Client: What is the target?

Consultant: It is the catalytic subunit of molybdopterin synthase from Alphaproteobacteria. The site spans strands, loops and a helical stretch, with aromatic side chains flanked by charged ones.

Client: Here is the target sequence: MIKIQKEDFNLENEISFIKSQHSNIGAVSTFVGYVRNINDKKNVTSIDLEVYPEMAEKSLLEICDQAKKNWKLIDILVIHRFGALNVNQKIVLVATFAIHRHDSMAACNYIMDYLKQDAPFWKKEYYDNDYKWLQNTTKTI

And the starting 75-residue minibinder: SDEELIREIEDIIRELEGSEFANEGFLEYVEMAKEILEEFKSGKVSRSAAERFLYNLRKVRAFQREETARLRRLQ

Predicted structure:
């Protein structure tokens, strides 16, 4: 299931709903991205995420379909927000559901690699009385 | 060169603005693209960021061409 939305979401409710539909989920791997206070100088308080929602949804569907071919998955959940977000708000959830941990962990990492490098999200960070455009919503490494 | 980068971004934006099938989300994306272009011209966006943005724009153009063809078939 892929949701590209402005609205916030509840992690526990989303994961619990999928777990309630299956009896043999042995592992869930998750990545949750948050808006950080990325202010080496202080004063960064918000971001604006821009995307073409239909393109992002289609691209994520293709990546999730490929992940299902590569690993033994029961289900996949991706929720990605866009629009105006404040510090400490959630940006993205990737959740992969499998019988065994290695499948769930590998698939989660595979989807996150796409989001980090190829996902069509653009971020404007607001700081002080200025702003800066950054590509992608990935948490730094 | 910066001038070549600007011209390609401008050409893509012009094509996207002329899209036959445009919705609100698509139009918001196009307005963001124009803003990033102007910020690159004024020096607020680095060349490397503009190059990464161009990579994204090329993908959006390809997607929009496919979507237009699909929607024409449904008419």
């Amino acid at each position: 299931m892929i949701k590209i939305q402005k609205e916030d979401f509840n992690l526990e409710n989303e994961i619990s709903f999928i777990k309630s539909q299956h009896s043999n989920i042995g592992a869930v791997s998750t990545f949750v991205g948050y808006v950080r206070n990325i202010n080496d100088k202080k004063n960064v308080t918000s971001i604006d995420l821009e995307v073409y929602p239909e393109m992002a949804e289609k691209s994520l569907l293709e990546i999730c379909d490929q992940a299902k071919k590569n690993w033994k998955l029961i289900d996949i959940l991706v929720i990605h927000r866009f629009g105006a977000l404040n510090v400490n708000q959630k940006i993205v959830l990737v959740a992969t559901f499998a019988i065994h941990r290695h499948d769930s962990m590998a698939a989660c990492n595979y989807i996150m690699d796409y989001l980090k490098q190829d996902a069509p999200f653009w971020k404007k960070e607001y700081y002080d009385n200025d702003y800066k455009w950054l590509q992608n919503t990935t948490k730094t490494i | 060169s910066d001038e070549e980068l600007i011209r390609e971004i401008e050409d893509i934006i012009r094509e996207l603005e002329g899209s036959e099938f445009a919705n609100e989300g698509f139009l918001e994306y196009v307005e963001m693209a124009k803003e990033i272009l102007e910020e690159f011209k004024s020096g607020k966006v680095s060349r490397s960021a503009a190059e990464r943005f161009l990579y994204n724009l090329r993908k959006v153009r390809a997607f929009q061409r496919e979507e237009t063809a699909r929607l024409r078939r449904l008419q």

How do they meet?

Consultant: Mainly through binder helices 2 and 3, which lie across the target's Tyr52, Trp122 and Trp133. All structures and binding outcomes here are computational predictions, and none has been measured.

Client: What do E35D and E39Q in helix 2 do, with F53Y in helix 3?

Consultant: Predicted binding is about the same, so the parent sequence stays. Asp35 keeps the salt bridge to target Lys124 and adds hydrogen bonds to target Tyr131 and Trp133, while Gln39 loses its bond to that tryptophan, possibly an even trade. Either ring at 53 rests on target Trp122.

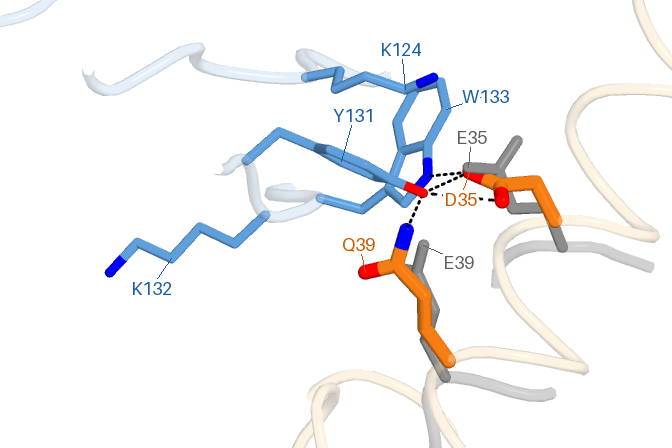
E35D and E39Q near target Lys124, Tyr131 and Trp133, with old side chains gray, new ones orange and target residues blue. Here and below, any dashes link polar atoms that lie close in one sampled model; the text goes by what most predictions agree on, which may be fewer bonds.

Client: And N56I with V60A, in helix 3?

Consultant: This mutant is expected to be a far stronger binder and becomes the parent sequence. Ile56 reaches target Trp122 as well as Pro120, which Asn56 already touches, and the smaller Ala60 still meets target Met55. A better nonpolar fit may outweigh the loss of binder Glu35's salt bridge, though neither substitution can take sole credit.

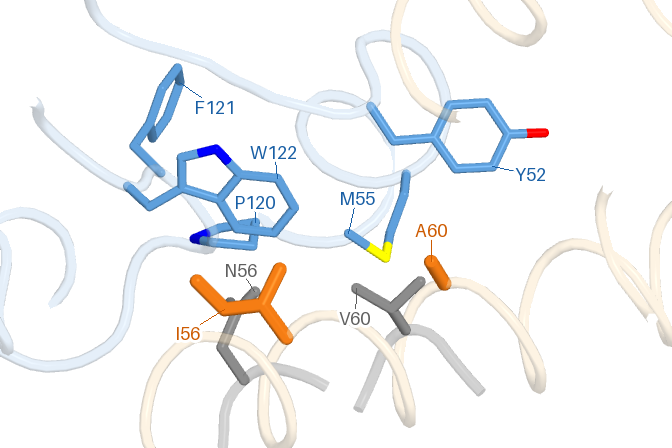
N56I and V60A beside target Met55, Pro120 and Trp122.

Client: What about F26M in helix 2 and Q64I in helix 3?

Consultant: The predicted effect is negative, so both are dropped. Met26 lies against target Tyr52 as Phe26 does, but Ile64 cannot make glutamine's hydrogen bond to that tyrosine, a plausible cost.

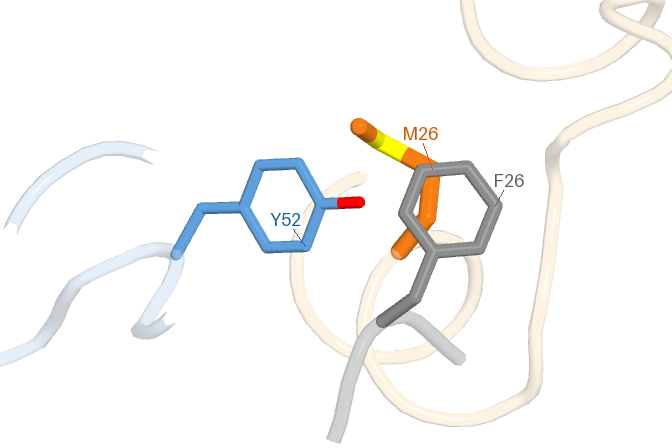
F26M beside target Tyr52.

Client: How do F26I and M32Q fare, in helix 2?

Consultant: They are neutral by the model, and neither is kept. Ile26 maintains contact with target Tyr52. Gln32 retains methionine's contact with target Glu50 but loses Trp122, while binder Glu39 gains a salt bridge to target Lys124.

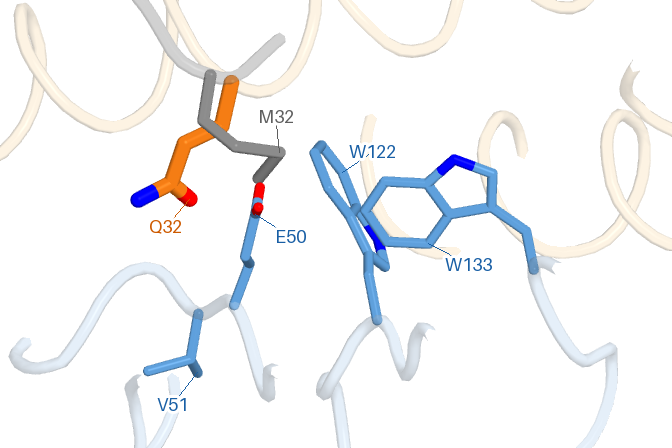
M32Q among target Glu50, Trp122 and Trp133.

Client: What of N23S, in the loop before helix 2, with F26L?

Consultant: The model makes this mutant more likely to bind, and both carry forward. Ser23 preserves the hydrogen bond to target Glu54, and Leu26 the packing against target Tyr52. Elsewhere, binder Met32 regains target Trp133 while some hydrogen bonds disappear, so the contacts offer no clear explanation.

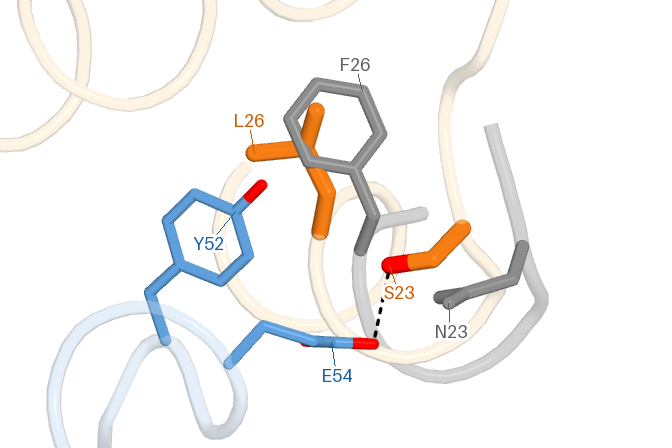
N23S and F26L with target Tyr52 and Glu54.

Client: And M32V with E39D, along helix 2?

Consultant: The predicted effect is positive, giving a new parent sequence. Both shorter side chains keep their target partners: Glu50 and Trp133 for Val32, and hydrogen bonds to Tyr131 and Trp133 for Asp39. The binder's loop residue Lys44 now pairs with target Asp130 and bonds to the backbone of target Tyr131, perhaps reflecting a closer fit.

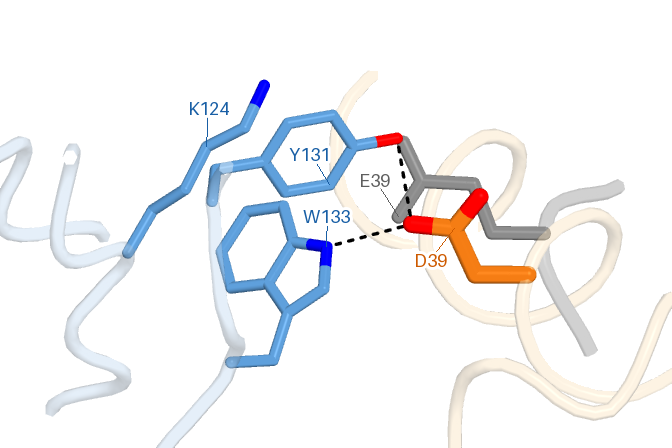
E39D near target Lys124, Tyr131 and Trp133.

Client: What happens with F63W and Q64Y in helix 3?

Consultant: A far weaker binder is expected, so the parent sequence stands. Like phenylalanine, Trp63 touches target Tyr52, Glu54, Met55 and Lys58, but Tyr64 loses the hydrogen bond to that tyrosine. That loss, the added bulk, or both could be responsible.

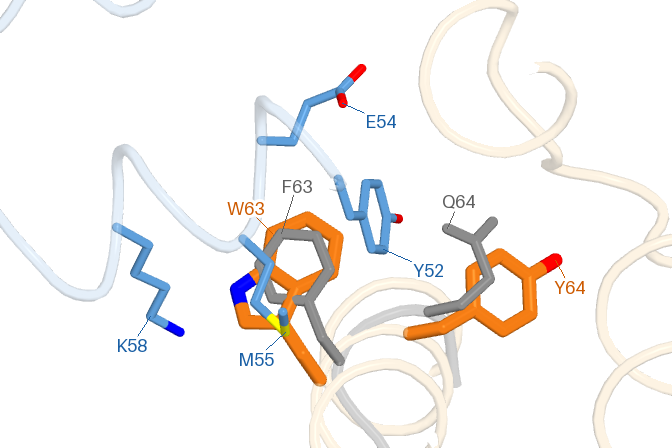
F63W and Q64Y with target Tyr52, Glu54, Met55 and Lys58.

Client: How about A49L and I56N, in the same helix?

Consultant: The prediction hardly moves, and neither is adopted. Where Ala49 only grazes target Trp122, Leu49 reaches target Trp133 and Gln135. Asn56 keeps target Trp122 but gives up Pro120, so a gain at one position may mask a loss at the other.

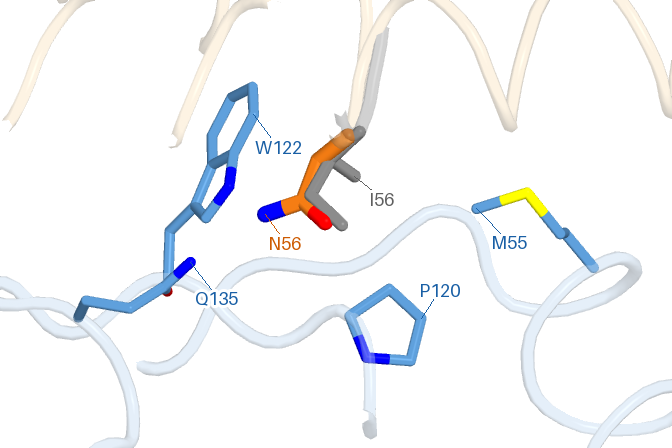
I56N near target Pro120, Trp122 and Gln135.

Client: And S23T in the loop, with R52K in helix 3?

Consultant: Expected binding is essentially unchanged, as is the parent sequence. Thr23 keeps a hydroxyl and the hydrogen bond to target Glu54, adding some packing. Binder Lys52, like the arginine, only skims target Trp122 and Gln135.

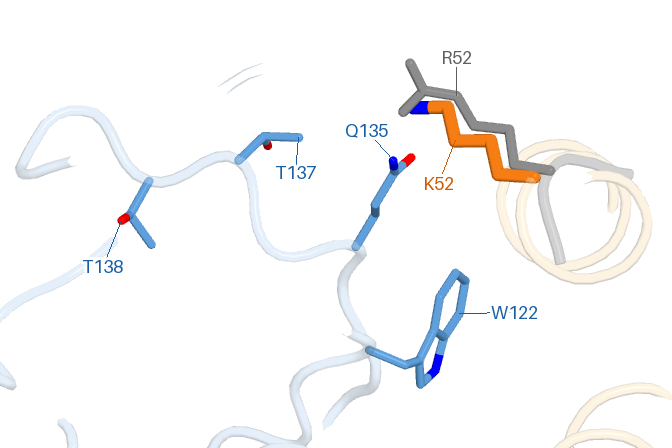
R52K near target Trp122, Gln135 and Thr137.

Client: What do I56F and F63M do in helix 3?

Consultant: This mutant is less likely to bind, by the model, and is set aside. Phe56 trades target Trp122 for Met55, while Met63 loses the ring's contacts with target Tyr52 and Lys58. Poorer coverage of those aromatics may explain it.

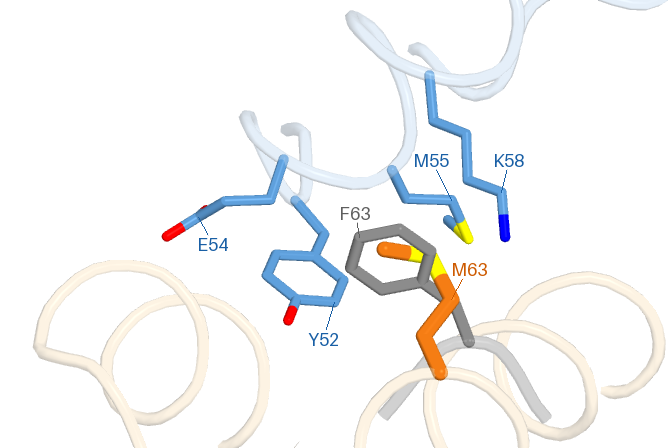
F63M among target Tyr52, Glu54, Met55 and Lys58.

Client: What about Y29W in helix 2 with F53Q in helix 3?

Consultant: The predicted effect is neutral, so neither stays. Trp29 adds target Trp122 to tyrosine's contacts with target Val51 and Tyr52, and Gln53 still touches that tryptophan. Losing the salt bridge from binder Glu28 to target Lys6 may offset the extra packing.

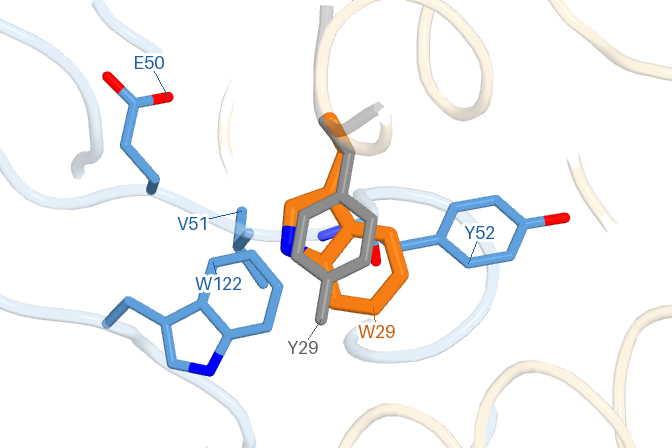
Y29W beside target Val51, Tyr52 and Trp122.

Client: And D39W in helix 2, with K59V and F63Y in helix 3?

Consultant: Binding becomes far less likely in the model, and all are discarded. Trp39 touches target Leu134, abandoning aspartate's hydrogen bonds to target Tyr131 and Trp133, and binder Lys44 loses its polar links too. Val59 meets target Met55 more fully than lysine, and Tyr63 keeps phenylalanine's partners, so the broken polar network is the likeliest cause.

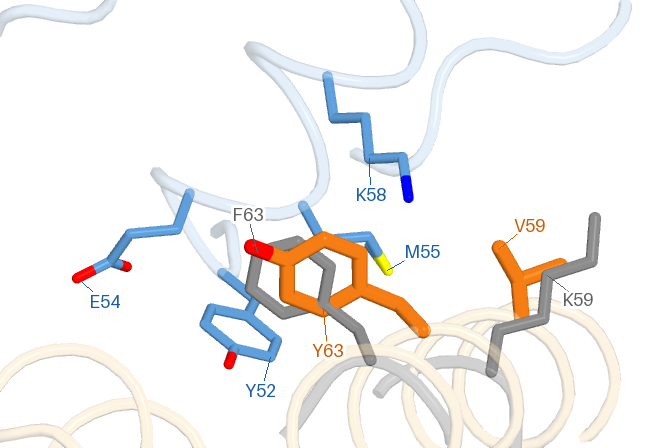
F63Y and K59V with target Tyr52, Glu54, Met55 and Lys58.

Client: How do A49L, R52I and F53L fare in helix 3?

Consultant: They are expected to give a stronger binder, and all join the parent sequence. Leu49 and Ile52 turn glancing contacts with target Trp122 into packing, and Leu53 stays against it. Surrounding the indole with aliphatic groups plausibly helps. Binder Tyr29 also gains a hydrogen bond to it, and binder Tyr55 meets target Thr140.

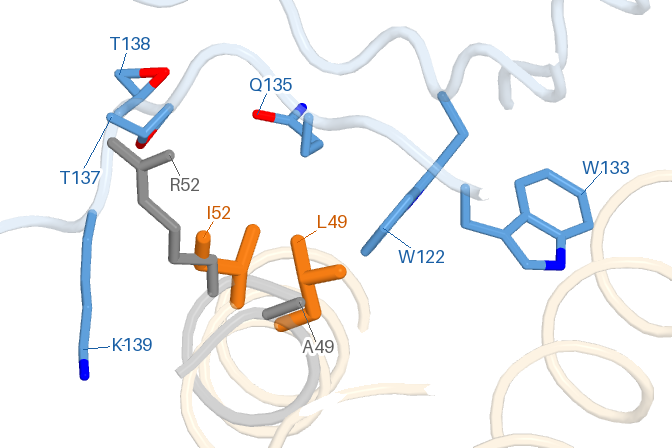
R52I and A49L near target Trp122, Trp133 and Gln135.

Client: What of E35F in helix 2 and I56M in helix 3?

Consultant: A weaker binder is predicted, so neither is retained. Phe35 lies against target Tyr131 and Trp133 but cannot form the salt bridge to target Lys124, which Glu35 has regained in the parent sequence. Met56 keeps target Pro120 but exchanges Trp122 and Gln135 for Thr137, and binder Tyr29 loses its hydrogen bond.

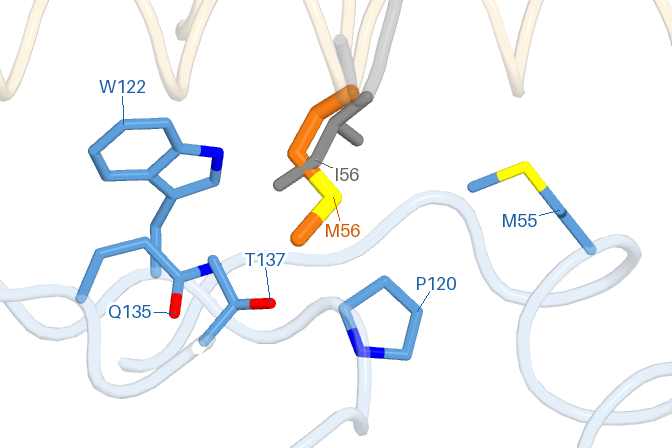
I56M among target Pro120, Trp122, Gln135 and Thr137.

Client: And L26F in helix 2 with Y55R in helix 3?

Consultant: The predicted effect is strongly negative, and the parent sequence holds. Phe26 still contacts target Tyr52, but Arg55 leaves target Thr140 and merely brushes Asp118. Binder Tyr29's hydrogen bond also goes. These losses may contribute, though they hardly explain so large a drop.

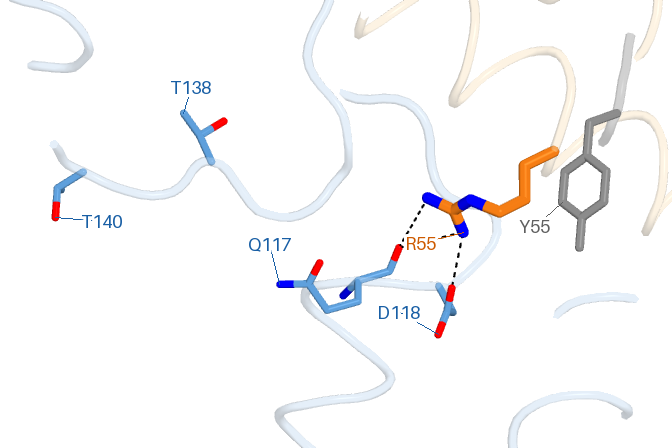
Y55R near target Asp118 and Thr140.

Client: What about L26K in helix 2 and I56V in helix 3?

Consultant: This mutant is expected to be a far weaker binder and is not kept. Lys26 still meets target Tyr52 but brings a charge to a contact that leucine keeps nonpolar. The shorter Val56 scarcely reaches target Pro120, Trp122 and Gln135. Binder Tyr29 and Gln64 lose their hydrogen bonds and binder Tyr55 its packing, suggesting wider loosening.

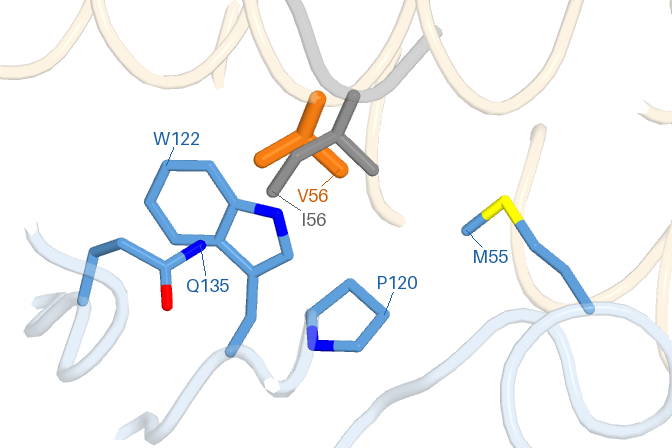
I56V near target Pro120, Trp122 and Gln135.

Client: Which design ranks best overall?

Consultant: The one carrying N23S, F26L, M32V, E39D, A49L, R52I, F53L, N56I and V60A. It is expected to be a far stronger binder than the start, and its interface is predicted with confidence. Its sequence is: SDEELIREIEDIIRELEGSEFASEGLLEYVEVAKEILEDFKSGKVSRSLAEILLYILRKARAFQREETARLRRLQ

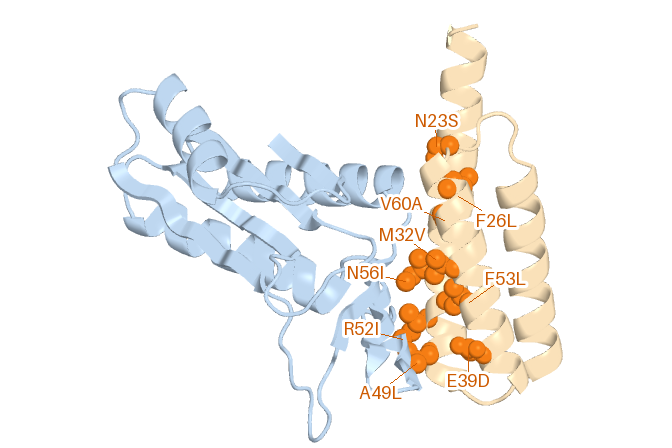
The final complex, with the target pale blue, the binder pale orange and side chains that differ from the start as orange spheres.

Client: So what does this target want from a binder?

Consultant: The predictions favor aliphatic side chains at binder positions 49, 52, 53 and 56 around target Trp122, with Tyr29 and Ile36 alongside. Around target Tyr52, they favor binder Leu26, a small Ala60, the ring of Phe63 and a hydrogen bond from Gln64. Short side chains suit the remaining binder positions: Ser23 by target Glu54, Val32 by target Trp133, and Asp39 bonding to target Tyr131 and Trp133. An acid at 35 complements target Lys124.

They disfavor mutants that put bulky aromatics at 35, 39 or 64, replace Phe63 or Gln64, bring positive charge to 26 or 55, or swap Ile56 for valine, methionine or phenylalanine. Since the substitutions come in groups, each single-position preference remains an inference.